Editing a minibinder against a bacterial CBS domain protein

The starting design is a 93-residue minibinder that rests its third and fourth helices against a bacterial CBS domain protein.

Target: MDQLITLRTLPASALMQKDYHTIKGSSTVAEALQLMKKTGESGLVVEPRNEDDCYGIVTEKDILEKVIDPGEDLHRDPWNTPVFQIMSKPIISINPSMRIKYALRLMKRTNVRRLTVMEGNKVIGVLNMTDVLHAVEELPVHDDHIAL

Starting binder: MTLEEYKKEFKELEKEFEELDKLGKGDLETLQKMSENAMRQIHLLSDNLDLFTQYPDEYFKILAKIQRHINKFGSENEDKAVEAKEKFFKLLQ

Computed backbone of the complex, before any changes:
Amino acid sequence: MDQLITLRTLPASALMQKDYHTIKGSSTVAEALQLMKKTGESGLVVEPRNEDDCYGIVTEKDILEKVIDPGEDLHRDPWNTPVFQIMSKPIISINPSMRIKYALRLMKRTNVRRLTVMEGNKVIGVLNMTDVLHAVEELPVHDDHIAL
Amino acid sequence: MTLEEYKKEFKELEKEFEELDKLGKGDLETLQKMSENAMRQIHLLSDNLDLFTQYPDEYFKILAKIQRHINKFGSENEDKAVEAKEKFFKLLQ
């Protein structure tokens, strides 16, 4: 119990993924899929075009819903569709010192499973809900039953 | 409102925010004033979305600036930071 409370008070920087992957908005959806396959990541941070622009995010879900199976919407060709046409922008961000408790609250209220961690104008990591769950699973407890 | 009028008004909000941030007190009153300023930045954008259909690059520049401002107070007033970030994100959906 006390270890779970301690975990929730950790800063985002303690649990964030530092080896996240980025892609340019001008890259094709096919290139994004290749990078996701190579890295095992389901989402990529999309680089700003310049220092006056913000970061975006593109996910496997975005590609499935907007390119692969758009239903009645415009069909797009993955080899010729740039990421910026289907990405989400801006990505939701937090500072590195925001405690996990509040980061999780933000994820719940905005219905997102990941937040970028930014210091100044630069993304320094990504906090995924799965990274928090993994940290809970590694807590030294006598049984595996942990409520969040 | 014109783009130049918007930029002037936004610059005044930025100046105020930066002055509060430079005080560096971290006290509740200062953090509340910074939060109120951030909400004014968000509302100024939401009230003028039609303007930015003509200026998409300026739109993204404003978004980036607001995002950076609301990230500055998240470590000291996390409840207000969550509120501002939630409002900002939902505005853009």
């Amino acid at each position: 119990m006390d270890q779970l409370i301690t975990l929730r008070t950790l800063p985002a920087s303690a649990l964030m993924q530092k080896d996240y992957h980025t892609i340019k908005g001008s890259s094709t959806v096919a290139e994004a899929l290749q990078l996701m396959k190579k890295t095992g990541e389901s989402g990529l941070v999309v680089e700003p075009r310049n220092e006056d622009d913000c970061y975006g995010i593109v996910t496997e879900k975005d590609i499935l819903e907007k390119v692969i199976d758009p239903g009645e919407d415009l069909h797009r060709d993955p080899w010729n569709t740039p990421v910026f046409q289907i990405m989400s922008k801006p990505i939701i961000s937090i500072n590195p010192s925001m405690r996990i408790k509040y980061a999780l609250r933000l994820m719940k209220r905005t219905n997102v499973r990941r937040l970028t961690v930014m210091e100044g104008n630069k993304v320094i990591g990504v906090l995924n809900m799965t990274d928090v769950l993994h940290a809970v699973e590694e807590l030294p407890v006598h049984d595996d039953h942990i409520a969040l | 409102m014109t783009l130049e009028e918007y930029k002037k008004e936004f610059k005044e909000l930025e100046k105020e925010f930066e002055e509060l941030d430079k005080l560096g007190k971290g006290d509740l009153e200062t953090l509340q004033k910074m939060s109120e300023n951030a909400m004014r930045q968000i509302h100024l954008l939401s009230d003028n979305l039609d303007l930015f259909t003509q200026y998409p690059d300026e739109y993204f520049k404003i978004l980036a600036k607001i995002q950076r401002h609301i990230n500055k107070f998240g470590s000291e007033n996390e409840d207000k930071a969550v509120e501002a970030k939630e409002k900002f994100f939902k505005l853009l959906q």

Binder helix 3 follows the target's loops, meeting Arg49 and Asp52 and hydrogen-bonding along the stretch from Ile91 to Ser97. Helix 4 covers the target's Ile92, Tyr102 and Leu106, with acidic side chains pairing with nearby arginines. All structures and binding effects here are model predictions, not experimental findings. Each mutant is made from, and compared with, the best design so far, called the current lead. Edited residues always belong to the binder.

1. Asn71 hydrogen-bonds to the target's Ser93 and Asn95 and touches Ile94, while Glu78 pairs with target Arg99 and touches Tyr102. Could Asn71→Trp/Glu78→Leu boost affinity for the target? No, predicted binding falls sharply. The mutant has no reliable placement. Both edits replace polar groups with greasy ones, and either could be responsible.

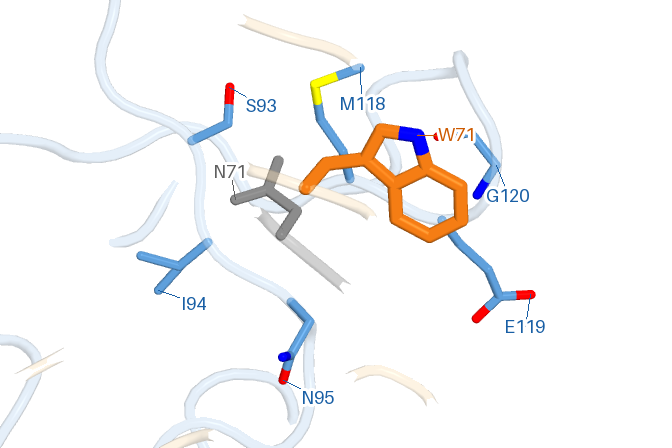
Asn71→Trp is shown with the old side chain gray, the new one orange, and target residues including Ser93, Ile94 and Asn95 blue. The close-ups each come from a single predicted structure, whose polar contacts are dashed; only those that persist from model to model count as bonds in the text.

2. Besides its salt bridge, Glu78 makes a hydrogen bond to the backbone of target Arg99. So if I introduce Glu78→Ala alone, does predicted binding go down? Yes, it drops steeply. No dependable complex emerges, probably because alanine gives up both interactions and offers nothing in return.

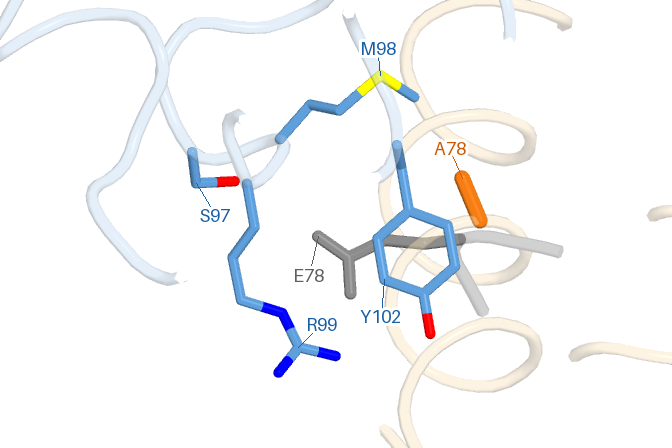
Glu78→Ala is overlaid on the earlier design's pose near target Arg99 and Tyr102.

3. Phe60, in helix 3, leans on the target's Lys89. Is the Phe60→Ile mutant predicted to be the better binder here? Yes, and it becomes the current lead. Ile60 keeps the Lys89 contact and also reaches target Asp53, suggesting that its compact, branched shape fits well between these loops.

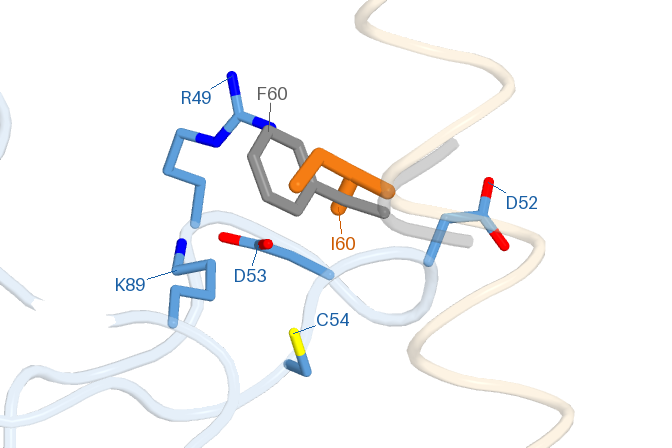
Phe60→Ile appears beside target Asp53, Cys54 and Lys89.

4. Gln67 hydrogen-bonds to target Ser93 and the backbone of Ile91. Is Gln67→Asn a gain, a loss or neutral for binding? A large predicted loss. The binder's placement becomes uncertain. Asparagine carries the same amide on a chain one carbon shorter, so reach is probably what it lacks.

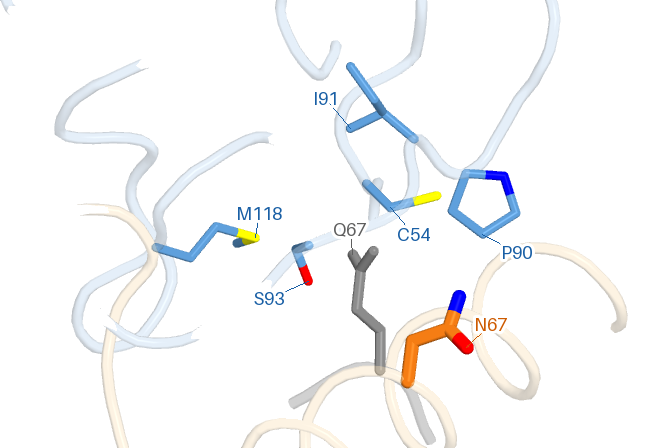
Gln67→Asn is overlaid on the earlier pose near target Ile91 and Ser93.

5. Lys61 lies against Asp52 in an acidic target loop. Tighter or looser binding after Lys61→Tyr? Much looser, by prediction. No convincing docked arrangement remains. A bulky, rigid ring may be hard to accommodate where flexible lysine fits.

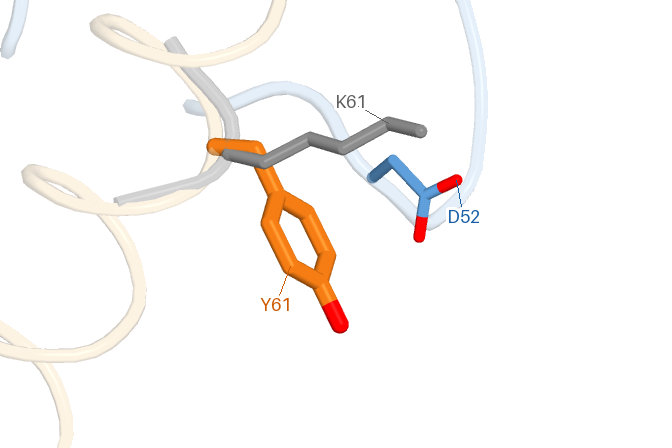
Lys61→Tyr is overlaid on the earlier pose beside target Asp52.

6. Phe89, in helix 4, sits against the target's Ile92, Thr110 and Val112. Could Phe89→Leu boost affinity? No, it is expected to reduce binding greatly. Leu89 keeps Ile92 and Thr110 but misses Val112, and binder Gln67 loses its hydrogen bond to target Ser93. Leucine is also hydrophobic, so the flat shape of the ring may be what matters.

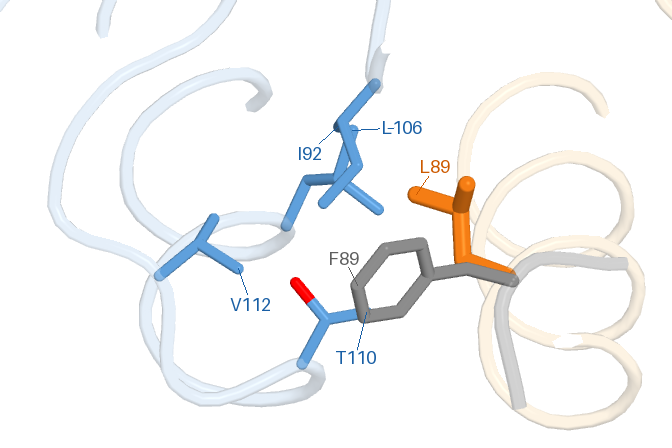
Phe89→Leu appears among target Ile92, Leu106, Thr110 and Val112.

7. Lys85 hydrogen-bonds to the backbone of target Ser93 and lies across Ile94 and Leu106. If I introduce Lys85→Leu, does predicted binding go down? No, it goes up, and this mutant becomes the current lead. Leu85 touches only Leu106. Binder Gln67 and Asn71 switch their hydrogen bonds from Ser93's side chain to its backbone, while Phe88 eases away from target Pro90. Leucine plausibly avoids burying a charge on a hydrophobic patch and frees that backbone for the two amides.

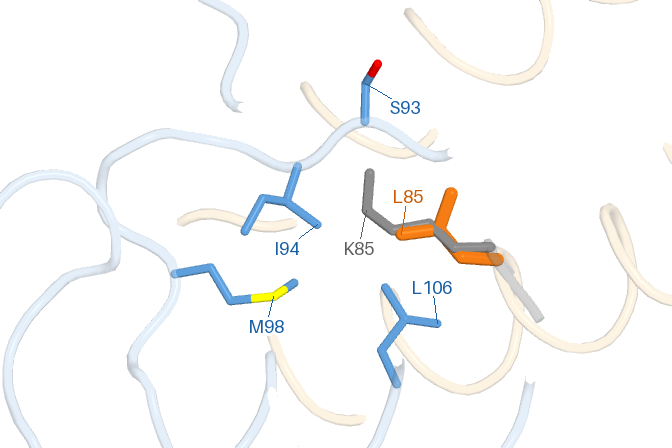
Lys85→Leu is shown with target Ser93, Ile94, Met98 and Leu106.

8. Asp57 and Glu78 form salt bridges with the target's Arg49 and Arg99, respectively. Is Asp57→Thr/Glu78→Lys predicted to be the better binder? No, it is predicted to be far worse. It finds no trustworthy position on the target. Losing both charge pairs and setting lysine beside arginine could each contribute, but their effects cannot be separated.

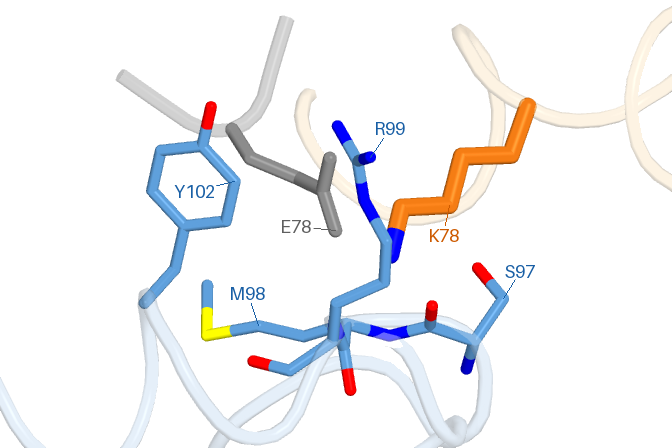
Glu78→Lys is overlaid on the earlier pose near target Met98, Arg99 and Tyr102.

9. Glu78 still pairs with target Arg99, Glu86 pairs with target Arg109 and touches Thr110, and the binder's terminal Gln93 makes no lasting contact. Is Glu78→Lys/Glu86→Asp/Gln93→Asn a gain, a loss or neutral? A large loss in computed binding. The complex is too uncertain to read contacts from. Charge reversal at 78 is again a suspect, although the shorter acid at 86 might also struggle to reach its partner.

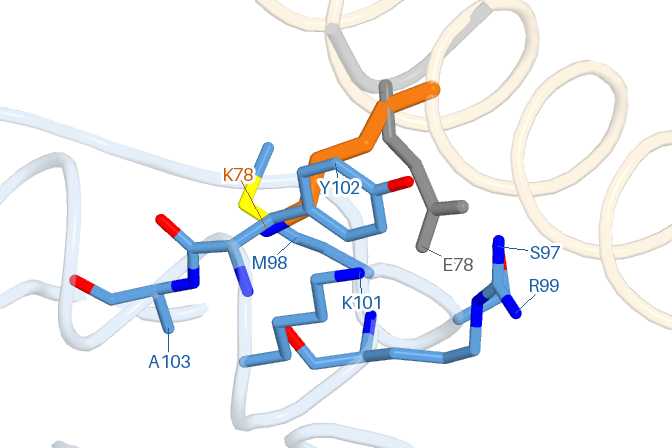
Glu78→Lys is overlaid on the earlier pose with target Arg99, Lys101 and Tyr102.

10. Ile60 touches the target's Asp53 and Lys89, and Glu78 engages its Met98, Arg99 and Tyr102. Tighter or looser after Ile60→Asn/Glu78→Pro? Tighter, as modelled, and both edits enter the current lead. Asn60 hydrogen-bonds to Asp53, and Pro78 rests on Tyr102. Binder Asn71 and Ser75 also settle against target Asn95 and Ser97, respectively. Proline may stiffen the start of helix 4 enough to repay the lost salt bridge, though this mutant alone cannot assign the credit.

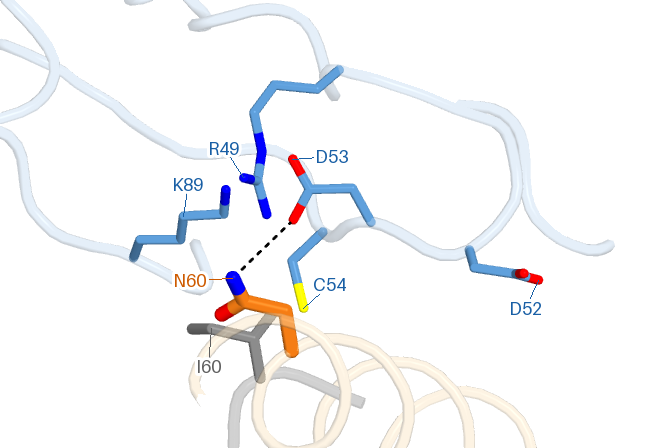
Ile60→Asn appears beside target Asp53, Cys54 and Lys89.

11. Phe89 still covers target Ile92, Thr110 and Val112. Could Phe89→His boost affinity? No, predicted binding stays about level, and the lead keeps phenylalanine. His89 contacts Ile92 and Thr110, and binder Asn60 loses its bond to target Asp53. Histidine misses Val112 just as leucine does, which points to a flat ring mattering more than that contact.

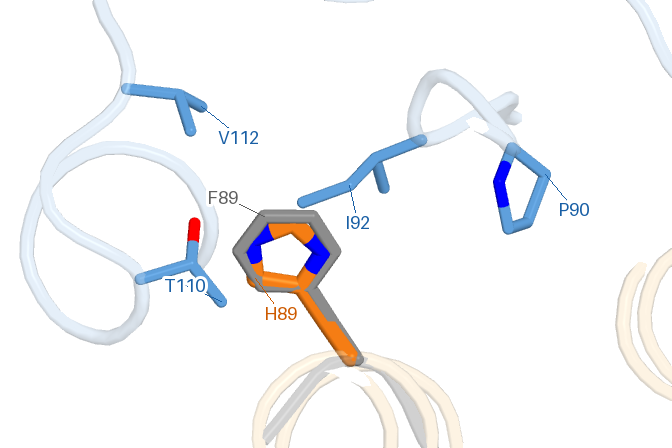
Phe89→His is shown with target Pro90, Ile92, Thr110 and Val112.

12. Phe88 only grazes the target's Pro90. So if I introduce Phe88→Gly, does binding go down? Yes, the prediction drops a long way. Gly88 has no stable target contact. Binder Asn60 picks up target Cys54, but Gln67 leaves target Ile92, and Asn71 loses both its bond to the Ser93 backbone and its contact with Ile94. The ring may brace the binder itself, and glycine may also loosen the helix.

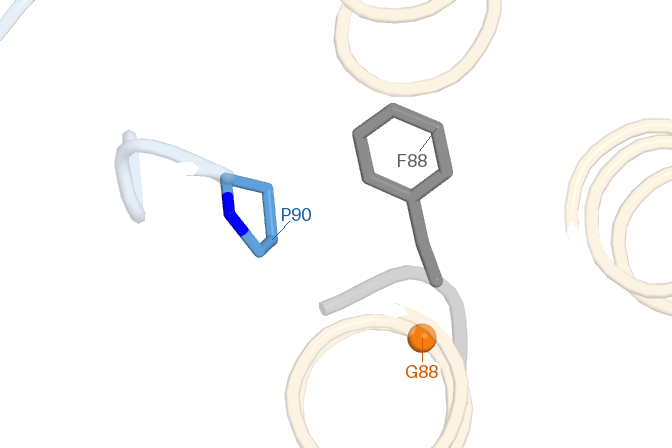
Phe88→Gly appears next to target Pro90.

13. Pro78 rests on the target's Tyr102. Is Pro78→Glu, which restores the original residue, predicted to be the better binder? No, it is predicted to be much worse. No well-defined complex forms in the model. This mutant amounts to mutant 10 with only its Asn60 edit, so proline appears essential to that earlier gain.

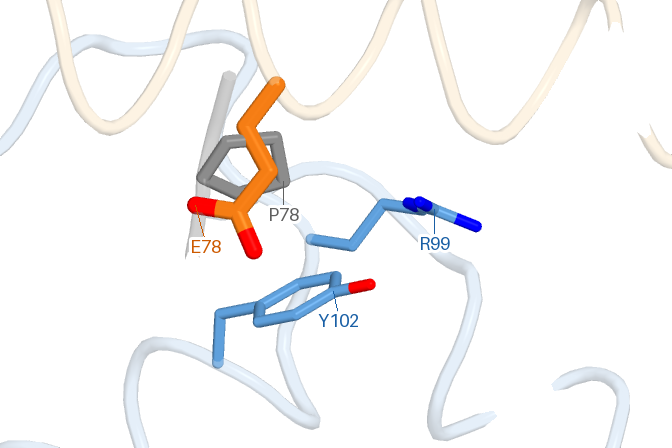
Pro78→Glu is overlaid on the earlier pose beside target Arg99 and Tyr102.

14. Phe89 lies on the target patch formed by Ile92, Thr110 and Val112. Is Phe89→Met a gain, a loss or neutral? A predicted loss. Met89 reaches the same residues, but binder Asn71 and Lys90 lose their hydrogen bonds to the target backbone at Ser93 and Arg109, respectively. A flexible chain may hold the surrounding interface less steadily than a ring does.

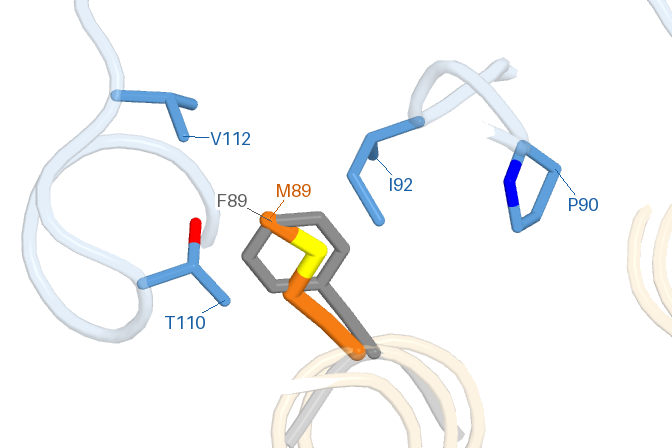
Phe89→Met appears among target Ile92, Thr110 and Val112.

15. Lys61 remains against the target's Asp52. Tighter or looser after Lys61→Thr? Neither, really: predicted binding is comparable, and the lead keeps lysine. Thr61 touches Asp52 and hydrogen-bonds to its backbone. Positive charge therefore seems dispensable here, which supports bulk or shape as tyrosine's problem.

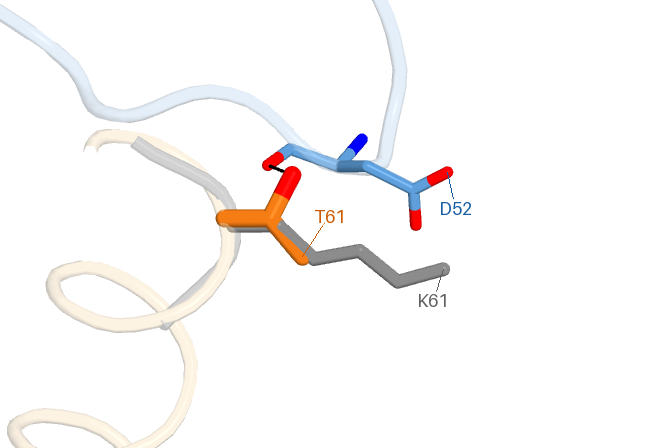
Lys61→Thr is shown beside target Asp52.

16. Asn60 hydrogen-bonds to target Asp53, Ser75 touches target Ser97, and Phe89 covers target Ile92, Thr110 and Val112. Could Asn60→Tyr/Ser75→Gly/Phe89→His boost affinity? Yes, predicted binding improves, and all three edits enter the current lead. Tyr60 lies against target Cys54 and Lys89, Gly75 just brushes Asn95, Ser97 and Met98, and His89 keeps Ile92 and Thr110. Binder Val82 gains target Met98, while Asn71 packs less closely against Asn95. Histidine alone is about neutral, so the benefit may come from tyrosine's broad surface, glycine's freedom at the end of helix 3, or the combination.

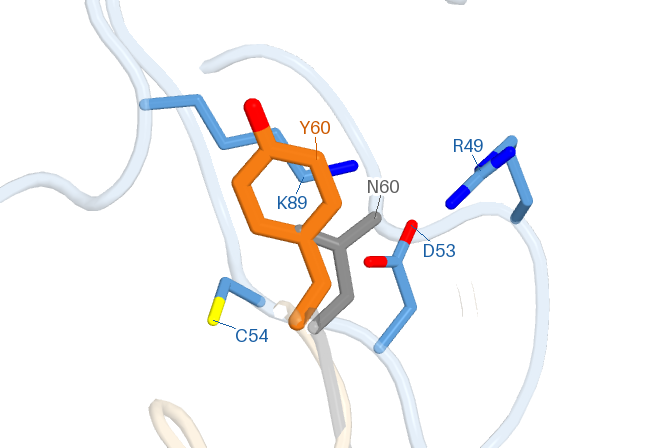
Asn60→Tyr appears with target Arg49, Asp53, Cys54 and Lys89.

Mutant 16 is the best design overall, with a confidently modelled interface and far better predicted binding than the start. Its net edits are Phe60→Tyr/Ser75→Gly/Glu78→Pro/Lys85→Leu/Phe89→His.

Final binder: MTLEEYKKEFKELEKEFEELDKLGKGDLETLQKMSENAMRQIHLLSDNLDLFTQYPDEYYKILAKIQRHINKFGGENPDKAVEALEKFHKLLQ

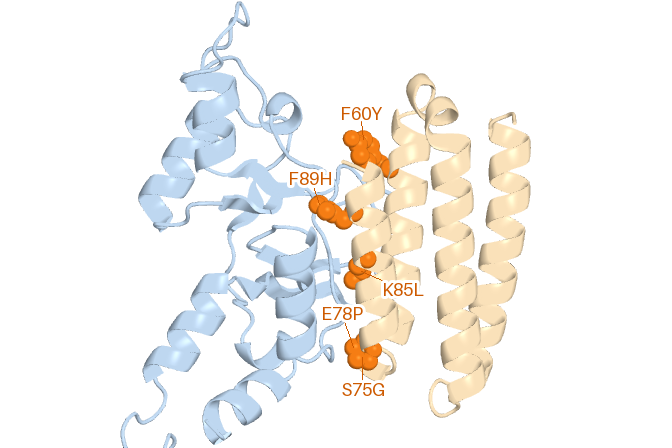
The final complex shows the target in pale blue and the binder in pale orange, with side chains that differ from the start as orange spheres.

Along helix 3, the predictions favor amides that hydrogen-bond to the target backbone from Ile91 to Asn95, namely Gln67, with its full length, and Asn71. Position 60 does well packing against target Lys89, as isoleucine or, alongside other edits, tyrosine. Position 61 accepts lysine or threonine.

Along helix 4, they favor proline at 78 against target Tyr102, leucine at 85 against target Leu106, and a flat ring, phenylalanine or histidine, at 89. Binder Leu63, Val82 and Leu92 supply further hydrophobic contact, and Asp57, Asp79 and Glu86 pair with target Arg49, Arg105 and Arg109, although none of these is tested alone.

The predictions disfavor shortening Gln67, placing tyrosine at 61, trading the ring at 89 for leucine or methionine, and reducing Phe88 to glycine, however slight its contact with the target. At 78, alanine fares badly, as does every combination containing leucine or lysine, and proline is the only replacement tried that appears to make up for the lost salt bridge.